# Mutational analysis of a nanobody designed against a HicB family antitoxin

Target, a type II toxin-antitoxin system HicB family antitoxin from Vagococcus fluvialis: MELVEYVAVFQELNDQFYVFFPDLPGVETFGNSLVASKEEAEKILQDSIIDTSNIPVATNIGRFEELYPKDILSLVQAKI

Starting nanobody (VHH): EVQLVESGGGLVQPGGSLRLSCAASGYPLSGFSMGWYRQAPGKGREFVAAITSNGRTNYADSVKGRFTISRDNSKNTVYLQMNSLRAEDTAVYYCAAFVGRRPSFAYWGQGTQVTVSS

Modelled complex:
């Protein structure tokens, strides 16, 4: 079993977390807490992987730390 | 740039209903997650409802079961159906579009006033 790993960005806006994957356009969700939003991020990442022959290249987290210096970042895994 | 225009606000009695619309121009909404927020006088702006580009919805606990967010990408519009309105729902309602590629960017409309009063 192989794993892929992508950075998720968590942006809090008035008691709500917006979650997206910068390397995966359109893969996004919301959560009412950081814990809930991390769980949603794992689910939507796994659900988004349909064609394993053309998986986008994952960007190193350090790059996104530069782009999103005020946001929470987490590495999220999915099975392929 | 995305421009968002809210409409459908007004004065309504407690227990009544309103449907808010958020029409977008300048870019198709099909690529954005969308949300409704509200701000009562003297309070901060608070979350109401959100819908992803793929139709996944989320609601604040205070409106769950009474409000429904939906989208019609063919009309480039997002809706908020508000039922069983209460005085505490009185606020300016704002539509927001979330741009996931830009840091901390959300595009906001100008707002539409909803007043729930006898």
């Amino acid at each position: 079993m192989e794993l892929v790993e992508y950075v998720a960005v968590f942006q809090e806006l008035n008691d709500q977390f917006y979650v997206f994957f910068p390397d995966l356009p359109g893969v996004e969700t919301f959560g009412n807490s950081l814990v809930a939003s991390k769980e949603e991020a794992e689910k939507i990442l796994q659900d988004s992987i349909i064609d394993t022959s053309n998986i986008p290249v994952a960007t190193n987290i350090g790059r996104f730390e530069e782009l999103y210096p005020k946001d929470i970042l987490s590495l999220v895994q999915a099975k392929i | 740039e995305v421009q968002l225009v809210e409409s459908g606000g007004g004065l309504v009695q407690p227990g009544g209903s309103l449907r808010l619309s958020c029409a977008a121009s300048g870019y198709p909404l099909s690529g954005f997650s969308m949300g409704w927020y509200r701000q009562a006088p003297g309070k901060g702006r608070e979350f109401v409802a959100a819908i992803t580009s793929n139709g996944r919805t989320n609601y604040a606990d205070s409106v769950k079961g009474r409000f429904t967010i939906s989208r019609d990408n063919s009309k480039n519009t997002v809706y908020l159906q508000m039922n069983s309105l209460r005085a505490e729902d009185t606020a300016v309602y704002y539509c927001a579009a979330f741009v996931g590629r830009r840091p901390s960017f959300a595009y906001w409309g100008q707002g539409t006033q909803v007043t729930v009063s006898s």

The site centred on target strands carrying L13, Y18, E28 and F30, bordered by the helical residue E40. The binder approached it with its CDR loops and adjacent framework. Residues were numbered sequentially along each chain, without an antibody numbering scheme. All structures and binding outcomes were predictions, unsupported by experimental measurement. Each mutant was compared with the parent sequence, the best design up to that point.

## 1. I51R and F98N

Following I51R and F98N, predicted binding was weaker, and the parent sequence was kept. Binder I51 in CDR2 had only grazed target F30, whereas F98 in CDR3 had rested against target L13, Y18 and F30. The mutant could not be placed reliably. A small polar amide probably covered this hydrophobic patch poorly, although I51R may have contributed.

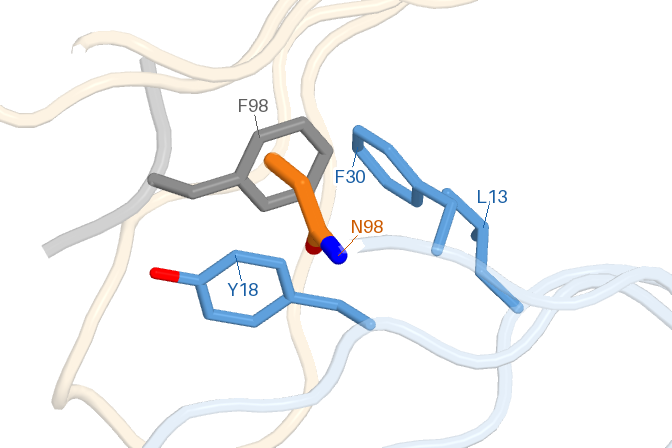
F98N beside target L13, Y18 and F30, with the old side chain gray, the new one orange and target residues blue. Throughout, dashed lines are the polar contacts of just the one model drawn; the text counts only contacts that most of the models share.

## 2. S53T and N54Q

Adding S53T and N54Q in CDR2 tightened predicted binding, and both were carried forward. T53 retained serine's backbone and side-chain hydrogen bonding to target E28 and also leaned against it, plausibly through the added methyl group. Q54 brushed target E28 as well as G26, and binder R56 no longer lay near the like-charged target K43. These contributions were not separated.

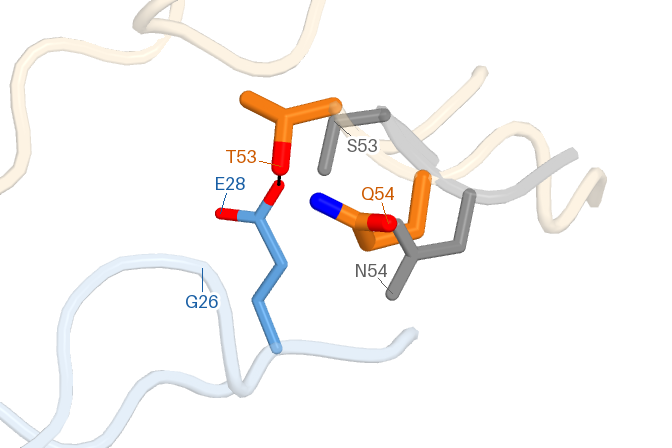
S53T and N54Q with target G26 and E28.

## 3. T52H, R101V and F105V

With T52H, R101V and F105V, the target was predicted to be held far more weakly, so none was adopted. Binder T52 in CDR2 had sat against target E28 and F30. In CDR3, R101 had skimmed target Y68 and F105 had contacted L13. No dependable complex emerged. Histidine may have crowded the strand surface, but the CDR3 changes confounded this reading.

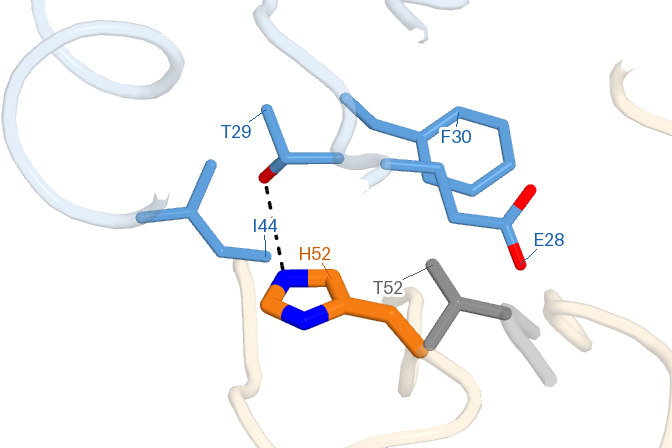
T52H with target E28, T29, F30 and I44.

## 4. G31I, V99R and G100P

The G31I, V99R and G100P mutant was classified as affinity-enhancing in the predictions and became the parent sequence. Binder positions 31 and 99 made no persistent target contact before or after. P100 gave up glycine's backbone hydrogen bond to target Y68 and lightly touched Y18, while T53 lost its packing against target E28. The contacts did not explain the gain, though proline may have stiffened CDR3.

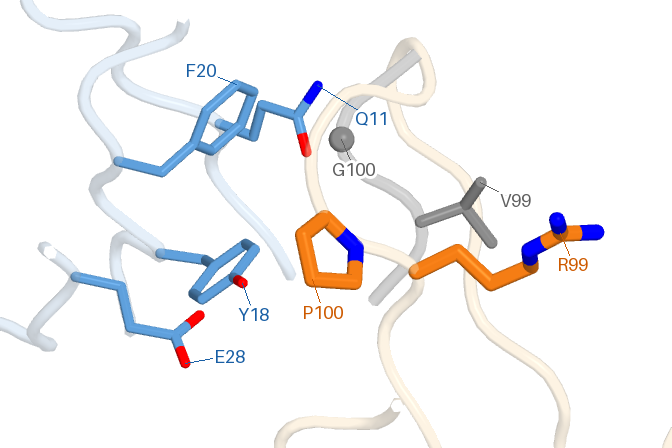
G100P and V99R with target Q11, Y18, F20 and E28.

## 5. T52H, F98I and S104K

Following T52H, F98I and S104K, modelled binding was much weaker, and the mutant was discarded. Binder T52 had lain against target E28, T29 and F30, and F98 against L13 and Y18, while S104 had only approached Q11 and D71. The new binding mode was uncertain. Isoleucine preserved hydrophobicity at position 98 but lacked a flat ring, and histidine may again have fitted poorly at 52.

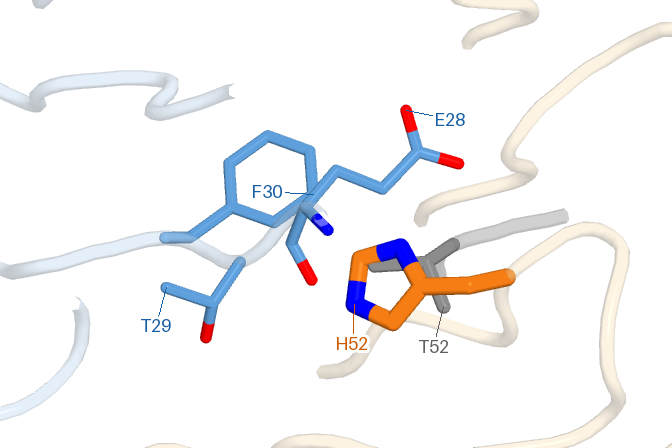
T52H with target E28, T29 and F30.

## 6. M34I and A106P

Adding M34I and A106P was expected to make binding tighter, and both entered the parent sequence. Position 34 in CDR1 had no stable target contact with either side chain. In CDR3, P106 settled against target L13, which alanine had only grazed, although binder S33 lost contact with target Y18. The proline ring plausibly covered the leucine better, but an indirect effect of M34I remained possible.

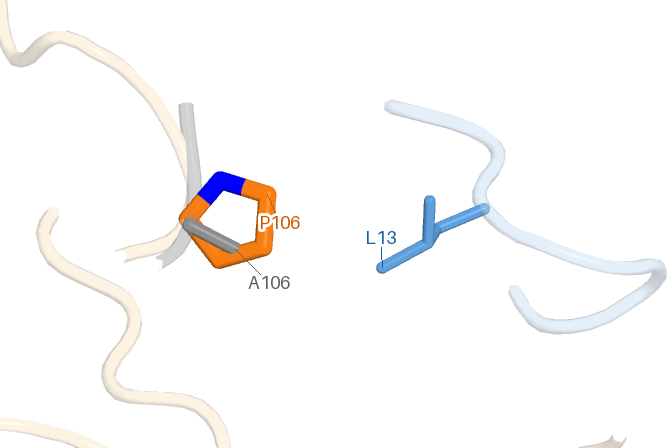
A106P with target L13.

## 7. L29I and F105D

With L29I and F105D, the computed hold on the target weakened, and the parent sequence stood. Neither binder position had engaged the target consistently in the parent, and D105 gained only marginal contact with target K70. Binder S33 regained target Y18 and T53 engaged E28 more fully, while Y37 lost N14. These shifts did not clearly explain the decline; removing the aromatic ring may have unsettled CDR3.

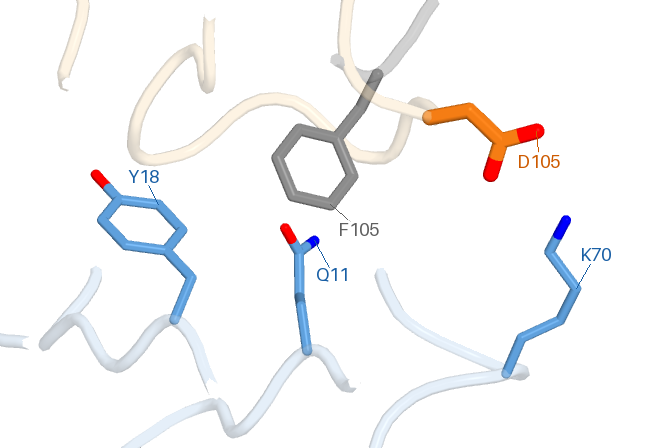
F105D with target Q11, Y18 and K70.

## 8. S33K, T53Q and F98N

The S33K, T53Q and F98N mutant was predicted to be strongly affinity-reducing and was set aside. Binder S33 in CDR1 and T53 had both hydrogen-bonded to target E28, and S33 and F98 had both contacted F30. No trustworthy arrangement was found. Although lysine complemented E28 in charge, it may have been too long, and F98N again removed the ring from the hydrophobic patch.

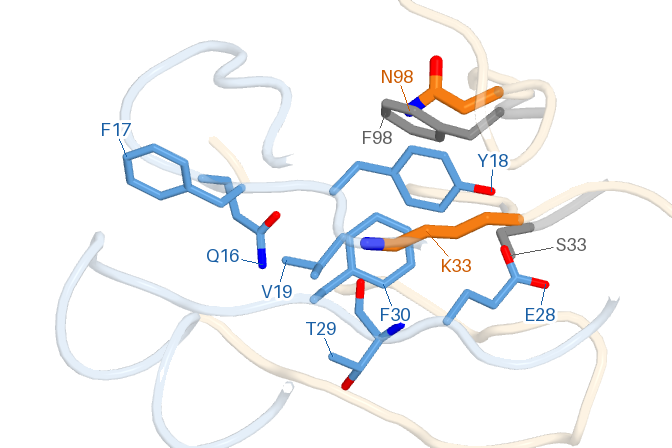
F98N and S33K, overlaid on the parent's pose, with target residues including Y18, E28 and F30.

## 9. N58L, Y59R and F98K

Following N58L, Y59R and F98K, predicted binding fell sharply, leaving the parent sequence unchanged. Binder N58 had hydrogen-bonded to target Q16 and rested on F30, and Y59 had formed a backbone hydrogen bond with N32. The mutant's position was unresolved. Leucine could not replace the amide's hydrogen bond, and K98 would have brought charge onto a nonpolar surface; either could have been costly.

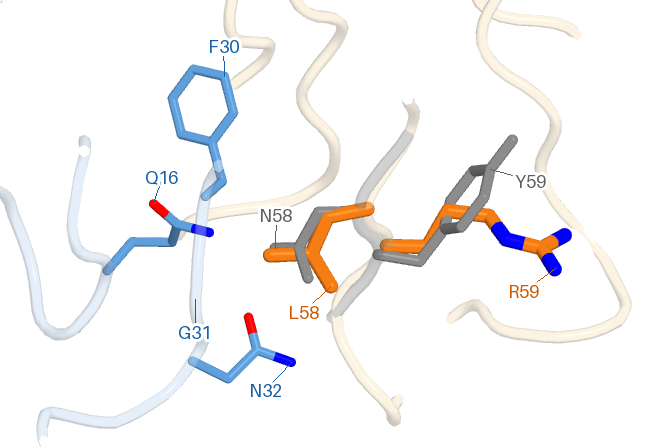
N58L and Y59R, overlaid on the parent's pose, with target Q16, F30, G31 and N32.

## 10. A50K and I51Y

Adding A50K and I51Y made modelled binding far weaker, and neither was retained. Binder A50 had fitted against target F30, with I51 at the edge of that contact. The model gave no credible docking for the mutant. The aromatic face probably suited a small nonpolar neighbour better than a charged one, although tyrosine could also have distorted CDR2.

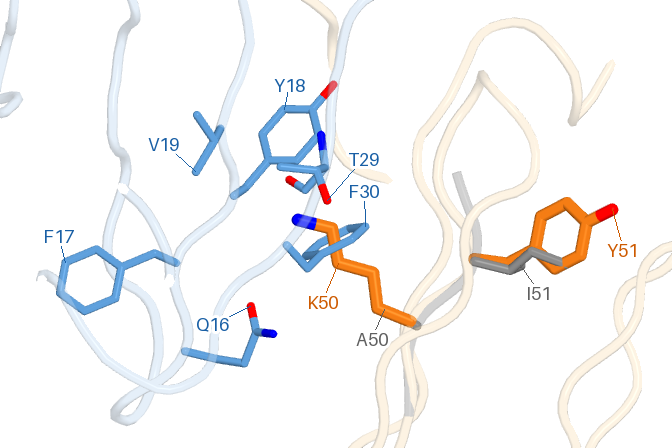
A50K and I51Y, overlaid on the parent's pose, with target residues including Y18, T29 and F30.

## 11. L29I, G55V and P103D

With L29I, G55V and P103D, the target was expected to be held more tightly, and all three were adopted. Binder positions 29 and 55 still made no lasting contact, and D103 merely brushed target Q11. Binder R56 gained a salt bridge to target D47, while Y37 lost N14. The bridge offered a plausible indirect explanation, perhaps through neighbouring V55. The presence of L29I here also suggested that F105D had caused the decline in mutant 7.

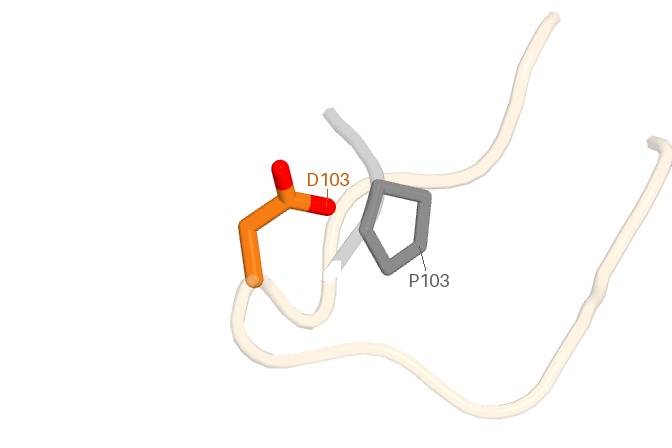
P103D, with the old binder overlaid on the new pose and no target residue close enough to be drawn.

## 12. S33E, T52I and R99Q

The S33E, T52I and R99Q mutant was computed to be strongly affinity-reducing and was not pursued. Binder S33 and T52 had both contacted target E28 and F30, whereas R99 had only skimmed Y18. The complex could not be modelled with confidence. Glutamate would have replaced a hydrogen-bond donor with a like charge beside E28, and isoleucine would have added bulk in place of threonine's hydroxyl.

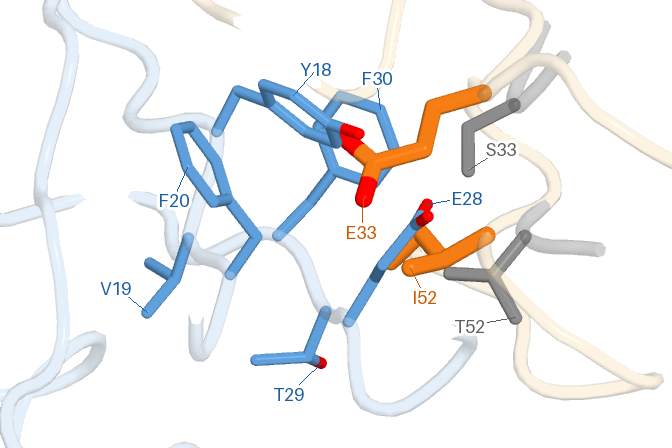
T52I and S33E, overlaid on the parent's pose, with target residues including E28, T29 and F30.

## 13. T52D and R56M

Following T52D and R56M, predicted binding was much weaker, and the parent sequence was retained. Binder R56 had lain along target T29 and I44 and formed salt bridges with E40 and D47. The mutant had no well-defined orientation. Methionine could not pair with these acids, and D52 would have put negative charge near target E28, so both changes probably mismatched this acidic region.

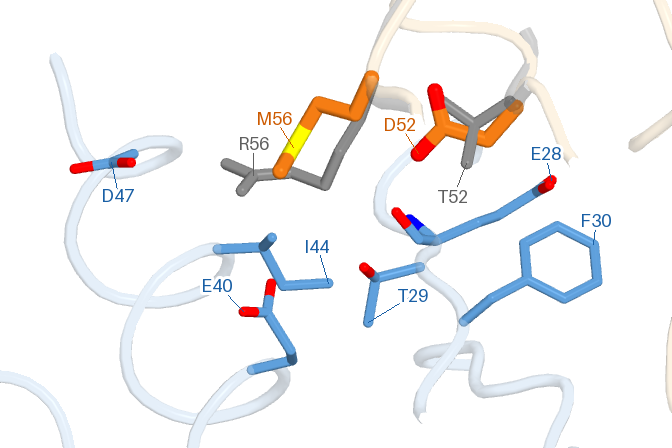
R56M and T52D, overlaid on the parent's pose, with target E28, T29, F30, E40, I44 and D47.

## 14. R56E and R99F

Adding R56E and R99F greatly weakened computed binding, and both were rejected. E56 lost arginine's packing and salt bridges and lay close to the like-charged target E40. F99 grazed target Y18 much as R99 had, and hydrogen bonding gained between binder T53 and target E28 did not compensate. Charge reversal was the likelier cause, consistent with the R56M-containing mutant.

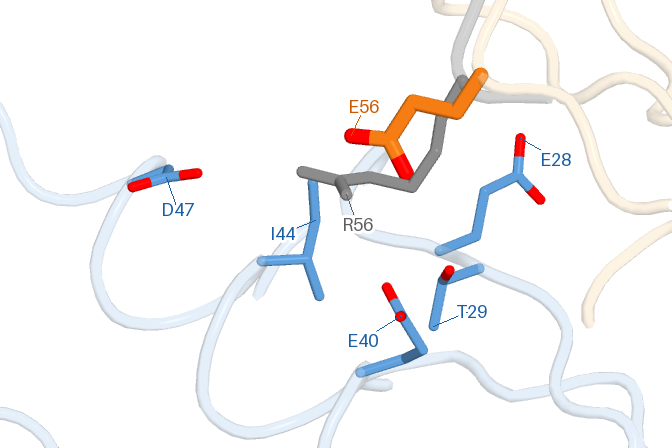
R56E with target E28, T29, E40, I44 and D47.

## 15. S33E and A50D

With S33E and A50D, the modelled hold on the target was far weaker, and the parent sequence was kept. Both binder residues had bordered target F30, and S33 had hydrogen-bonded to E28. No reliable placement was obtained. The new carboxylates probably faced repulsion from E28 and the cost of shedding water against F30.

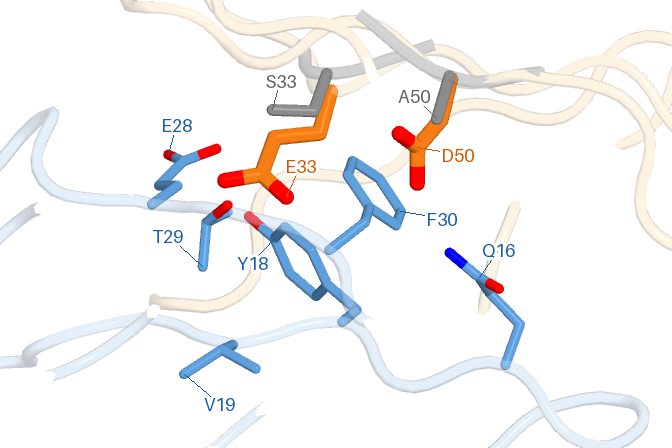
S33E and A50D, overlaid on the parent's pose, with target residues including Y18, E28 and F30.

## 16. S33M, F98W and D103E

The S33M, F98W and D103E mutant was predicted to be strongly affinity-reducing and was dropped. Binder S33 had engaged target E28 and F30, F98 had covered L13, Y18 and F30, and D103 had been peripheral, near Q11. The resulting geometry was unreliable. Methionine lacked serine's hydroxyl, and tryptophan, though aromatic, may have been too large for phenylalanine's place.

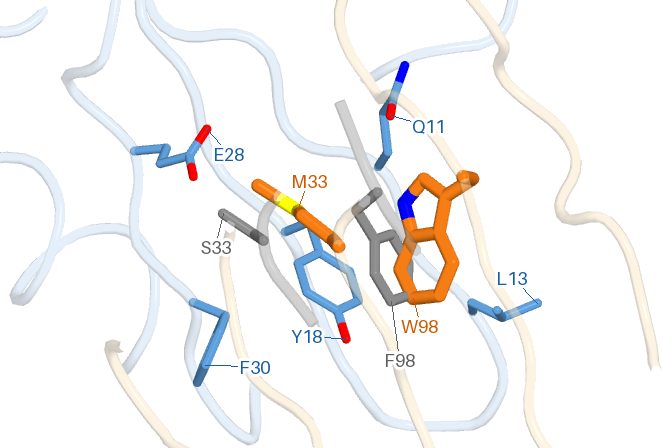
F98W and S33M with target Q11, L13, Y18, E28 and F30.

## Final design and target preferences

Mutant 11 was the best design overall: EVQLVESGGGLVQPGGSLRLSCAASGYPISIFSIGWYRQAPGKGREFVAAITTQVRTNYADSVKGRFTISRDNSKNTVYLQMNSLRAEDTAVYYCAAFRPRRDSFPYWGQGTQVTVSS

It carried L29I, G31I, M34I, S53T, N54Q, G55V, V99R, G100P, P103D and A106P. Its predicted binding was far better than that of the starting nanobody, and its interface was modelled with moderate confidence.

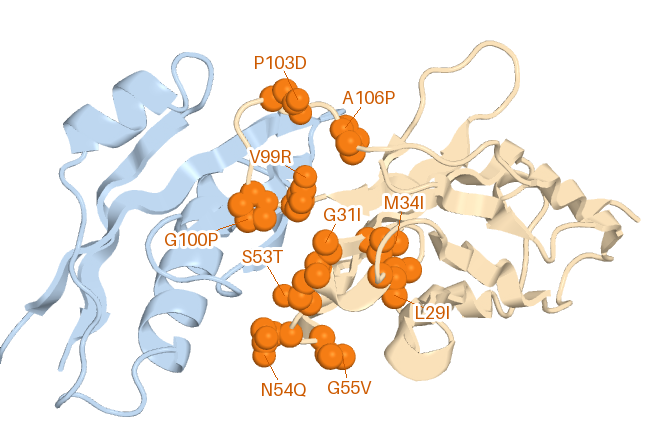
The final complex, with the target pale blue, the binder pale orange and side chains differing from the start shown as orange spheres.

The predictions favored phenylalanine at binder position 98, over target L13, Y18 and F30, with compact residues around F30: alanine at 50, threonine at 52 and serine at 33, which also hydrogen-bonded to target E28. They favored arginine at 56 for target E40 and D47, and an amide at 58 for Q16. Binder Y37, P106 and W108 enclosed target L13, and P100 lay against F20 and E28.

Predicted gains came from mutations around this core that left its side chains intact. Every mutant altering binder position 33, 50, 52, 56, 58 or 98 fared worse, although none was tested alone. The predictions therefore argued against added bulk or charge beside target F30, acidic residues facing E28 or E40, and replacement of binder F98 or R56.